User: The target is an AsnC family transcriptional regulator.

Target sequence: MVVAYVMVKAASGDADRIREAIRDLDGVAEAHIVAGDMDFVVKVDVADPTDVKRVAADGVQAISGVEDTQTYIAMG

Starting nanobody, numbered sequentially along its chain: QLQLVESGGGLVQAGGSMRLSCAASGTDDILIMGWHRQAPGKQRELVAKIIGDRTNYDDSVKGRFTISRDNTKNTVYLQMNSLKVEDTAVYYCAAILYEDIGNEYWGQGTQVTVSS

This is the structural model for those sequences.
């Protein structure tokens, strides 16, 4: 099992919509709005390391309003 | 129990530099560390944050402030250059733990005052 954390920066706007869109992605275990408006911390829990890129790059980055993602793979 | 202790604040003239430090103790399970600030009459705002070797900055401080982290000491630094009067604020260290990413932990803050 692979756990990764994604820091997400988004344009100002609808933080609740973006958080819910992130939470709906397959492989996302948690997503939270953090201090510093339109910032999110996302916990990704997947079976295979290649799925981390799919979730972060293909999923989260593709959500309208997301400007940048930075992924940190935790090895426990 | 996680404890965050800020240091390095004080009085500085505009154009000057200052370095803040935040030492974390009580756990080595820290995912994200960062700095926020709150000026009089304003809401607390993000200044900078760091995860691993990745950094993010508020646009108002890019090019003037640098965040860095010493993982061997569980310490985060904020190097502040070309300081402006509008940088005057209480600066707070913040941390997010691996096991509890929905909660931010905060230090007590250190005052930075920039005089013209």
């Amino acid at each position: 099992m692979v756990v990764a954390y994604v820091m997400v920066k988004a344009a100002s706007g609808d933080a609740d919509r973006i958080r819910e869109a992130i939470r709906d992605l397959d492989g996302v275990a948690e997503a939270h709005i953090v201090a510093g408006d339109m910032d999110f911390v996302v916990k990704v829990d997947v079976a295979d390391p290649t799925d981390v890129k799919r979730v972060a790059a293909d999923g989260v980055q593709a959500i309208s309003g997301v400007e940048d993602t930075q992924t940190y793979i935790a090895m426990g | 129990q996680l404890q965050l202790v800020e240091s390095g604040g004080g009085l500085v003239q505009a154009g000057g530099s200052m370095r803040l430090s935040c030492a974390a103790s009580g756990t080595d399970d820290i995912l994200i560390m960062g700095w926020h600030r709150q000026a009089p009459g304003k809401q607390r705002e993000l200044v900078a944050k760091i995860i691993g070797d990745r950094t993010n900055y508020d646009d108002s401080v890019k090019g003037r402030f640098t965040i860095s982290r010493d993982n061997t000491k569980n310490t985060v630094y904020l190097q502040m250059n070309s300081l402006k009067v509008e940088d005057t604020a209480v600066y707070y260290c913040a941390a997010i733990l691996y096991e509890d990413i929905g909660n931010e932990y905060w230090g007590q803050g250190t005052q930075v005052t920039v005089s013209s």

Model: All structures and outcomes here are computed, so each verdict rests on a prediction rather than a laboratory measurement.

User: The first step is Arg54His, in the nanobody's CDR2. How does it compare with the start?

Model: It ranks about the same. Arg54 rests against the target's Gln70, whereas histidine only grazes Gln70 and Thr71. Losing that packing has no clear cost, which suggests that the arginine contributes little overall. The starting design remains the template, meaning the best design so far, on which each edit is made.

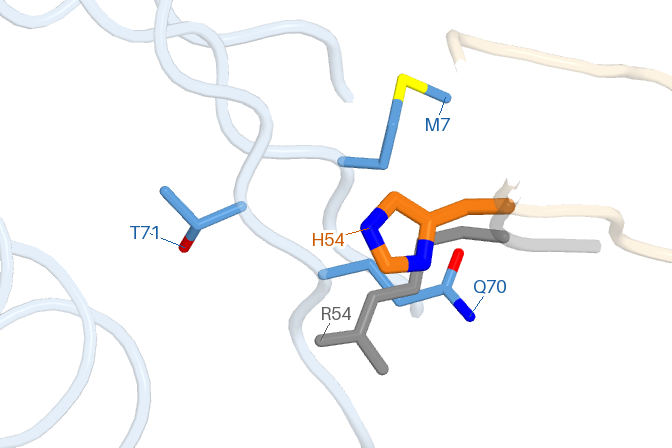
Arg54His is shown with the old side chain in gray, the new one in orange and the target's Met7, Gln70 and Thr71 in blue. In every panel, a dashed line is a polar contact in that particular model; the discussion ignores those that don't recur across predictions.

User: What about Asn56Ser, in the same loop?

Model: Predicted binding is essentially unchanged. Asn56 lightly brushes the target's Met7, Lys9 and Gln70, and the shorter serine keeps only the faint contact with Met7. Neither small polar side chain engages the target much, so there is probably little to lose. The template keeps Asn56.

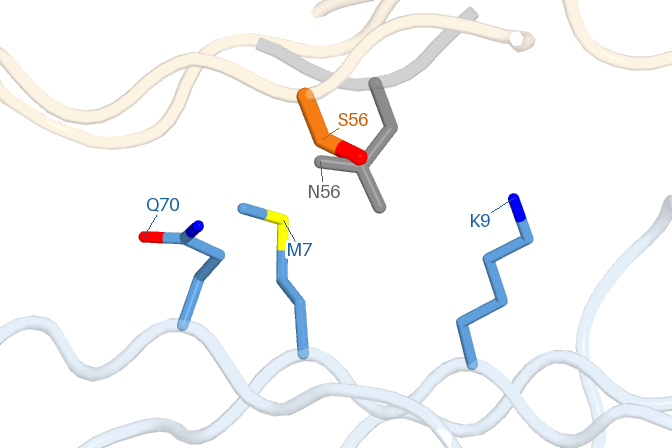
Asn56Ser is shown beside the target's Met7, Lys9 and Gln70.

User: How does Thr55Glu fare?

Model: It ranks level with the template and is not carried forward. Threonine and glutamate at this CDR2 position both just skim the target's Gln70. The added length and negative charge appear to find no partner.

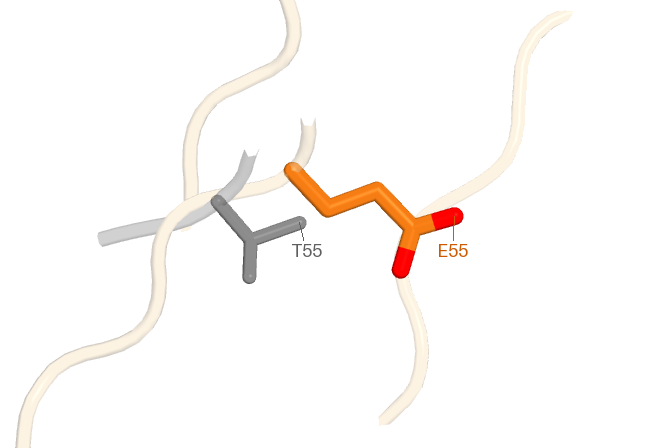
Thr55Glu is shown with no target residue near enough to be drawn.

User: Moving to CDR3, what does Gly102Asn do?

Model: It is predicted to diminish binding sharply. Gly102 lies in glancing contact with the target's His32, but the asparagine variant cannot be placed reliably on the target, so there are no new contacts to read. Glycine may leave room for a close approach, or allow a backbone shape that other residues resist. It stays in the template.

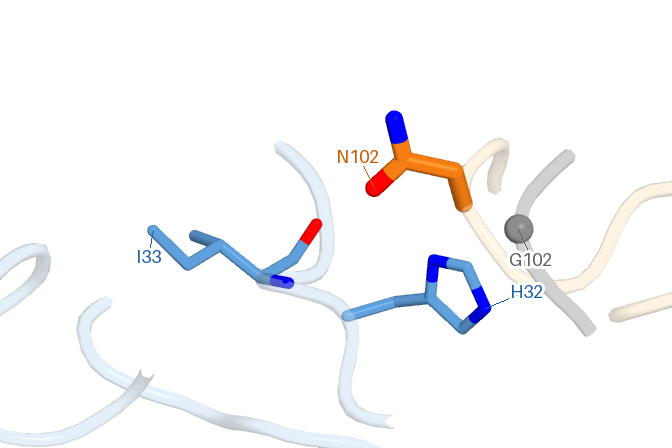
Gly102Asn is shown with the target's His32 and Ile33.

User: And Thr55Gln, back in CDR2?

Model: The variant is expected to bind about as well as the template. The faint contact with the target's Gln70 becomes a hydrogen bond from the nanobody's backbone at position 55. That bond does not use the glutamine side chain and brings no clear benefit here, so Thr55 stays.

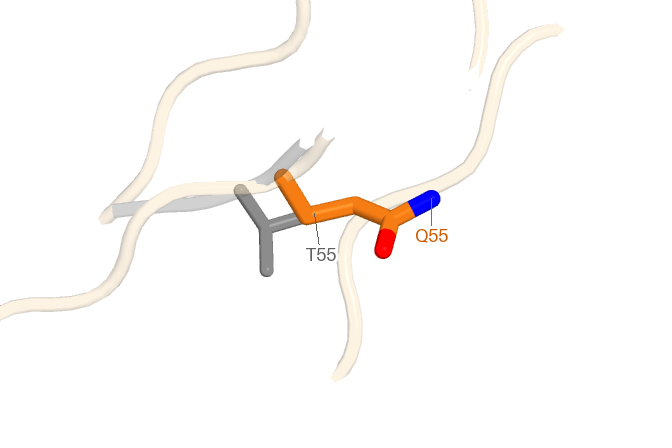
Thr55Gln is shown in close-up, with no target residue within drawing distance.

User: What happens with Gly102Tyr?

Model: This ranks far worse and is set aside. The template has glycine just within reach of the target's His32, while the tyrosine variant has no dependable binding arrangement. As with asparagine, the side chain may crowd the target or distort CDR3.

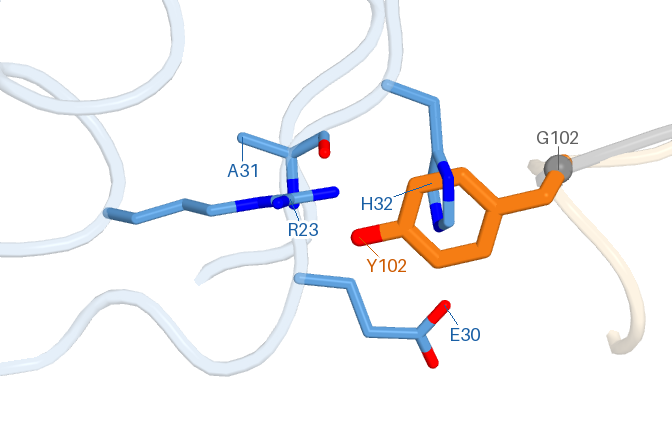
Gly102Tyr is laid onto the template's pose, with the target's Arg23, Glu30, Ala31 and His32.

User: How about Ile32Tyr, in CDR1?

Model: Its rank hardly changes. Ile32 makes hydrophobic contact with the target's Met7 and Val41, whereas tyrosine lies against Asp37 and the nanobody shifts position. Its framework His36 now meets the target's Gly36 and Asp37, and its Lys49 gains a salt bridge to that aspartate. These contacts may offset the lost packing. The template retains Ile32.

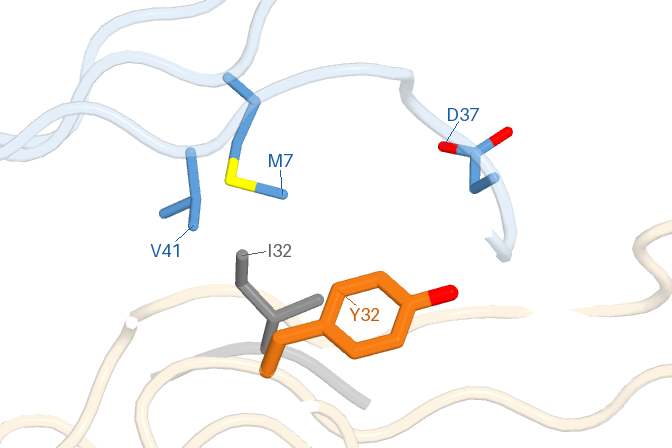
Ile32Tyr is shown among the target's Met7, Asp37 and Val41.

User: What does the neighboring edit, Leu31Ala, do?

Model: The variant is expected to be a much weaker binder. Leu31 in CDR1 nestles against the target's Tyr5 and Tyr72, and with alanine the prediction no longer settles on a trustworthy complex. Aromatic rings offer a good surface for leucine, and a methyl group is probably too short to cover them. Leu31 is kept.

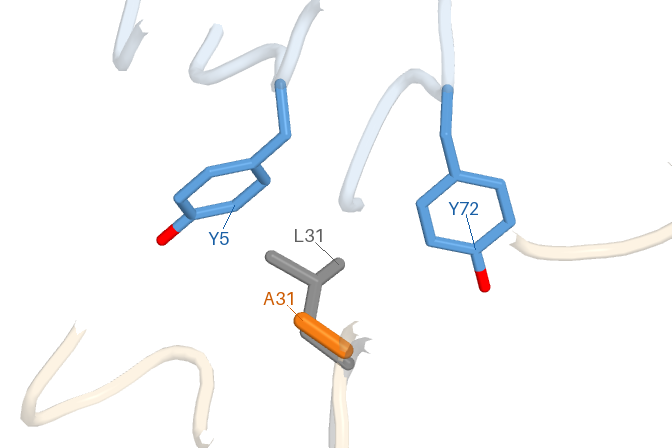
Leu31Ala is laid onto the template's pose, beside the target's Tyr5 and Tyr72.

User: What is the result of Asn56Arg?

Model: It is predicted to boost binding greatly. Where asparagine only brushes the target's Met7, Lys9 and Gln70, arginine lies along Lys9 and forms a salt bridge with Asp39. Its long chain can pack while delivering a positive charge to the acid. Since serine makes no difference here, reach and charge are the likely reasons. The Arg56 variant becomes the template.

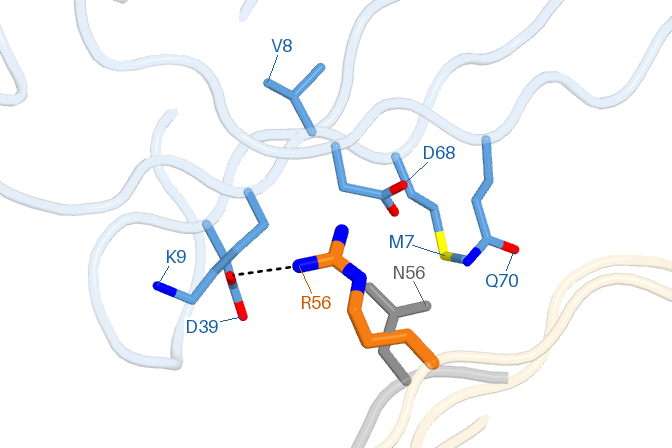
Asn56Arg is shown with the target's Met7, Val8, Lys9, Asp39, Asp68 and Gln70.

User: On that template, how does Glu104Asp in CDR3 do?

Model: It is predicted to bind worse. Glu104 sits against Val34 and Ala35 in a target loop and hydrogen bonds to the Ala35 backbone. Aspartate preserves the bond but loses the packing. The nanobody's His36 also loses its packing against Ala35, although its Ile96 picks up Val34. With the charge unchanged, glutamate's extra carbon seems to matter for the fit, and Glu104 stays.

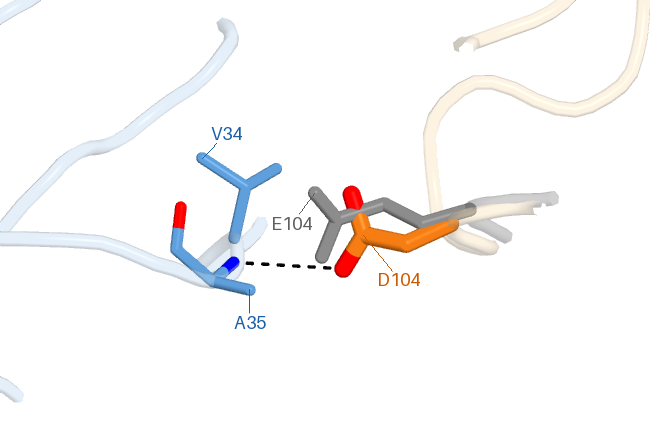
Glu104Asp is shown next to the target's Val34 and Ala35.

User: And Thr55Asn?

Model: That edit ranks worse, so the template keeps threonine. In the current template, the backbone of Thr55 hydrogen bonds to the target's Gln70, and asparagine makes the same bond. The contacts do not explain the drop.

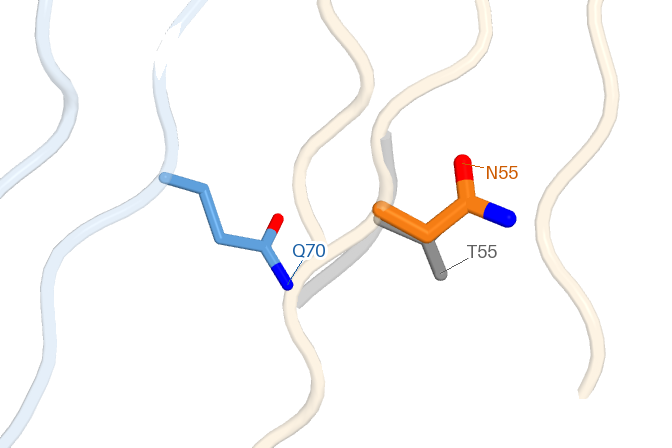
Thr55Asn is shown with the target's Gln70.

User: What about Ile51Phe, also in CDR2?

Model: A weaker binder is expected. Ile51 contacts the target's Met7 and Tyr72, and phenylalanine adds Gln70. Elsewhere, the nanobody gains hydrogen bonds from Lys49 to the target's Ala35 backbone and from the Tyr98 backbone to the target's Tyr5, while its Ile96 meets Val34. However, Lys49 loses its packing with the target's Met7, and Arg54 loses a hydrogen bond to the target's Thr71 backbone. The rigid ring may force an adjustment that costs more than it gains. Ile51 stays.

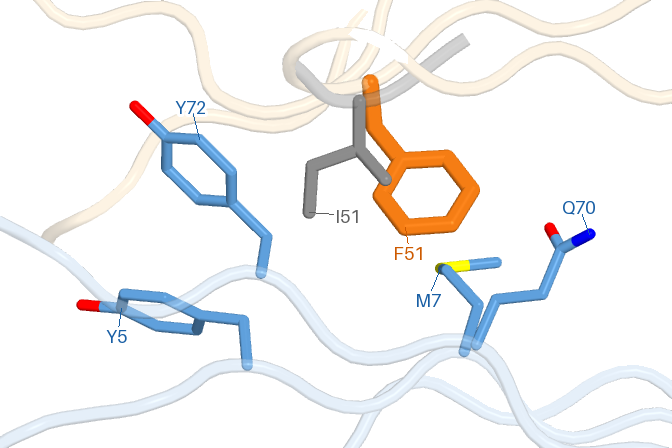
Ile51Phe is shown among the target's Tyr5, Met7, Gln70 and Tyr72.

User: How does Arg54Gly compare?

Model: It is predicted to bind better. Arginine leans on the target's Gln70 and bonds to the Thr71 backbone, while glycine only grazes Met7 and Gln70. Meanwhile, the nanobody's Tyr98 gains a hydrogen bond to the target's Tyr72. The local contacts alone do not account for the gain, though glycine may let CDR2 settle more comfortably. Gly54 joins Arg56 in the template.

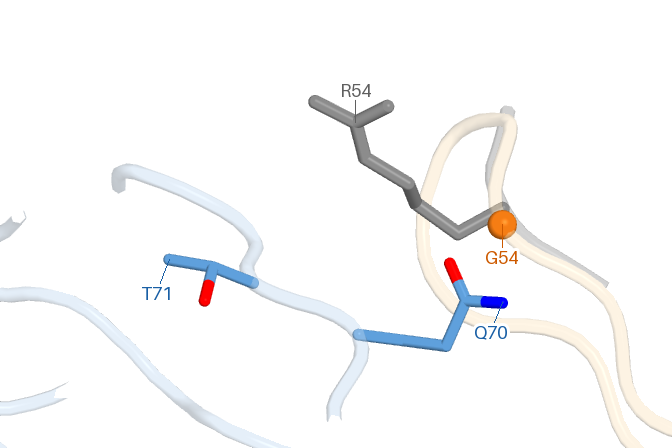
Arg54Gly is shown beside the target's Gln70 and Thr71.

User: What does Gly102Leu do in this background?

Model: It ranks far worse and is dropped. Glycine still sits at the edge of the target's His32, and the leucine variant cannot be positioned with any certainty. Polar, aromatic and aliphatic replacements all fare alike, pointing to a need for glycine's small size or backbone freedom.

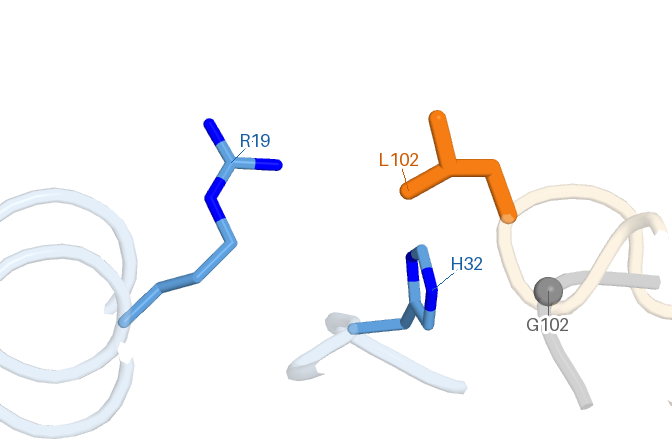
Gly102Leu is shown with the target's Arg19 and His32.

User: The next step is Ile51Met. How does it fare?

Model: This variant is expected to be a stronger binder. Methionine keeps isoleucine's contacts with the target's Met7 and Tyr72 and extends to Tyr5, Val6 and Thr71, although the nanobody's Leu31 gives up Tyr72. A flexible, unbranched side chain can plausibly follow the surface of these strands better than branched isoleucine or rigid phenylalanine. Met51 is carried into the template.

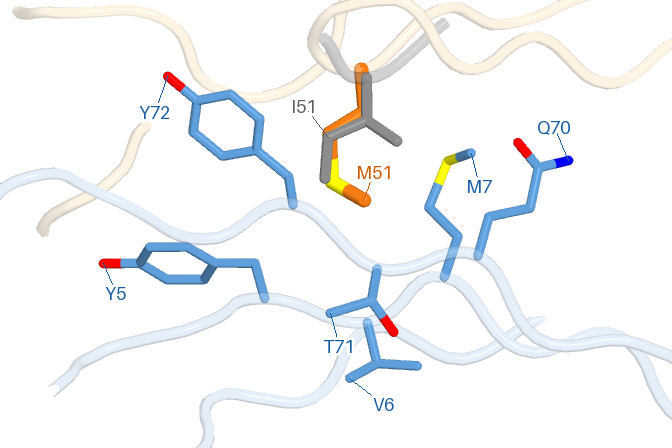
Ile51Met is shown with the target's Tyr5, Val6, Met7, Gln70, Thr71 and Tyr72.

User: And the same exchange in CDR3, Ile101Met?

Model: Here it is predicted to diminish binding. Ile101 fits against the target's Tyr5, Glu30, His32, Val41 and Lys43. Methionine trades Glu30 for Val42, and the nanobody's Ile32 regains contact with the target's Val41. The contacts are similar and give no clear cause, but this site may prefer a compact, branched shape. The template keeps Ile101.

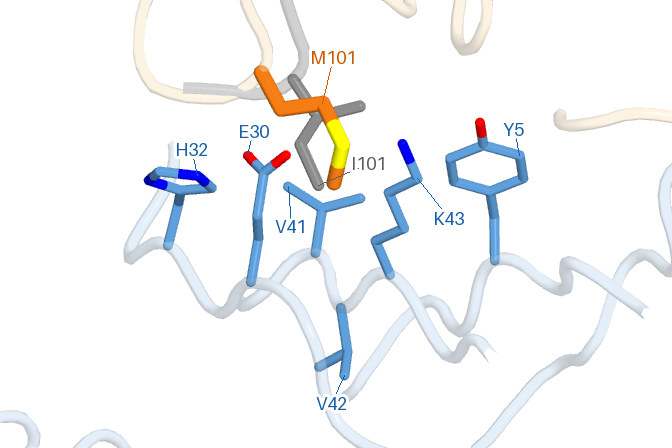
Ile101Met is shown amid the target's Tyr5, Glu30, His32, Val41, Val42 and Lys43.

User: What happens with Met51Phe?

Model: It is predicted to bind far worse, so Met51 stays. Phenylalanine reaches the same target residues as methionine, plus Gln70. The nanobody's Thr55 loses its backbone hydrogen bond to that glutamine, while its Lys49 gains one to the target's Ala35 backbone. Phenylalanine now trails both isoleucine and methionine, which suggests that its bulk disturbs the seating of CDR2 even as it touches more of the target.

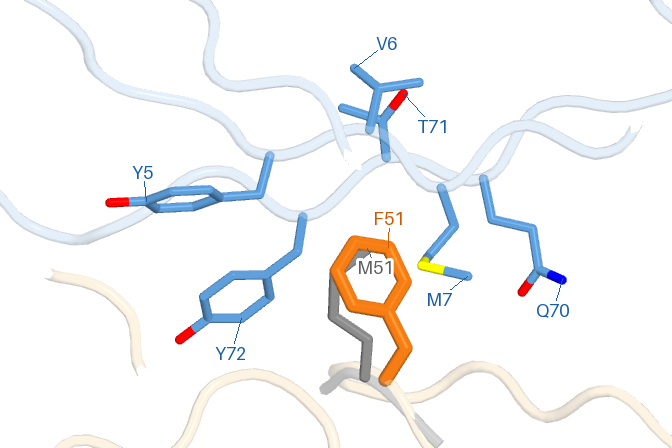
Met51Phe is shown with the target's Tyr5, Val6, Met7, Gln70, Thr71 and Tyr72.

User: Which design ranks best overall?

Model: The template carrying Ile51Met, Arg54Gly and Asn56Arg, all in CDR2. It ranks far better than the start, and its interface is predicted with confidence.

Its sequence: QLQLVESGGGLVQAGGSMRLSCAASGTDDILIMGWHRQAPGKQRELVAKIMGDGTRYDDSVKGRFTISRDNTKNTVYLQMNSLKVEDTAVYYCAAILYEDIGNEYWGQGTQVTVSS

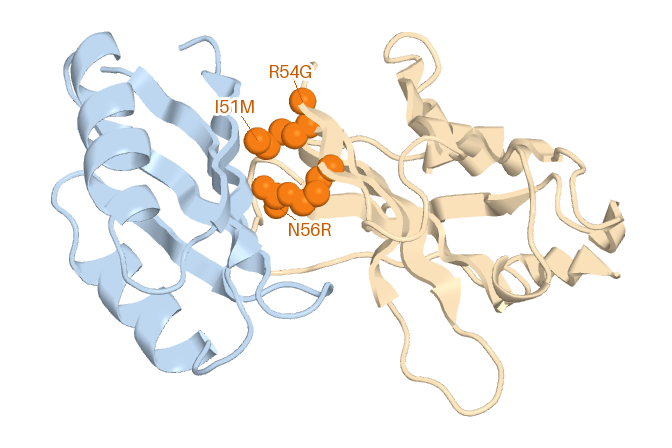
The whole complex is shown with the target in pale blue, the nanobody in pale orange and the side chains that differ from the start as orange spheres.

User: What does this target want from a binder?

Model: The predictions favor well-fitted hydrophobic side chains across the target's strands. On the nanobody, that means leucine at 31 against the target's Tyr5, flexible methionine at 51 spanning the strands that bear Met7 and Tyr72, and branched isoleucine at 101 near Tyr5, His32 and Val41. The nanobody's Ile32 also covers Met7, and its Tyr98 lies against both target tyrosines, with a backbone hydrogen bond to Tyr5.

Around that core, they favor long charged side chains. The nanobody's Glu104 fits the target's Val34 and Ala35 loop. Arg56 lies along the target's Lys9, although the salt bridge it initially makes to Asp39 is not seen in the best design, where the nanobody's Lys49 pairs with that acid. His36, Ile96 and Trp106 of the nanobody also line the target loop, but like Lys49 and Tyr98 they are never varied, so their requirements are untested. Glycine is favored at nanobody position 54, and strongly so at 102.

The changes to avoid, by these predictions, are adding a side chain at 102, trimming Leu31 to alanine, placing phenylalanine at 51, shortening Glu104 to aspartate, and using methionine at 101 or asparagine at 55. Throughout, they appear to favor a side chain that suits its site over one that simply touches more of the target.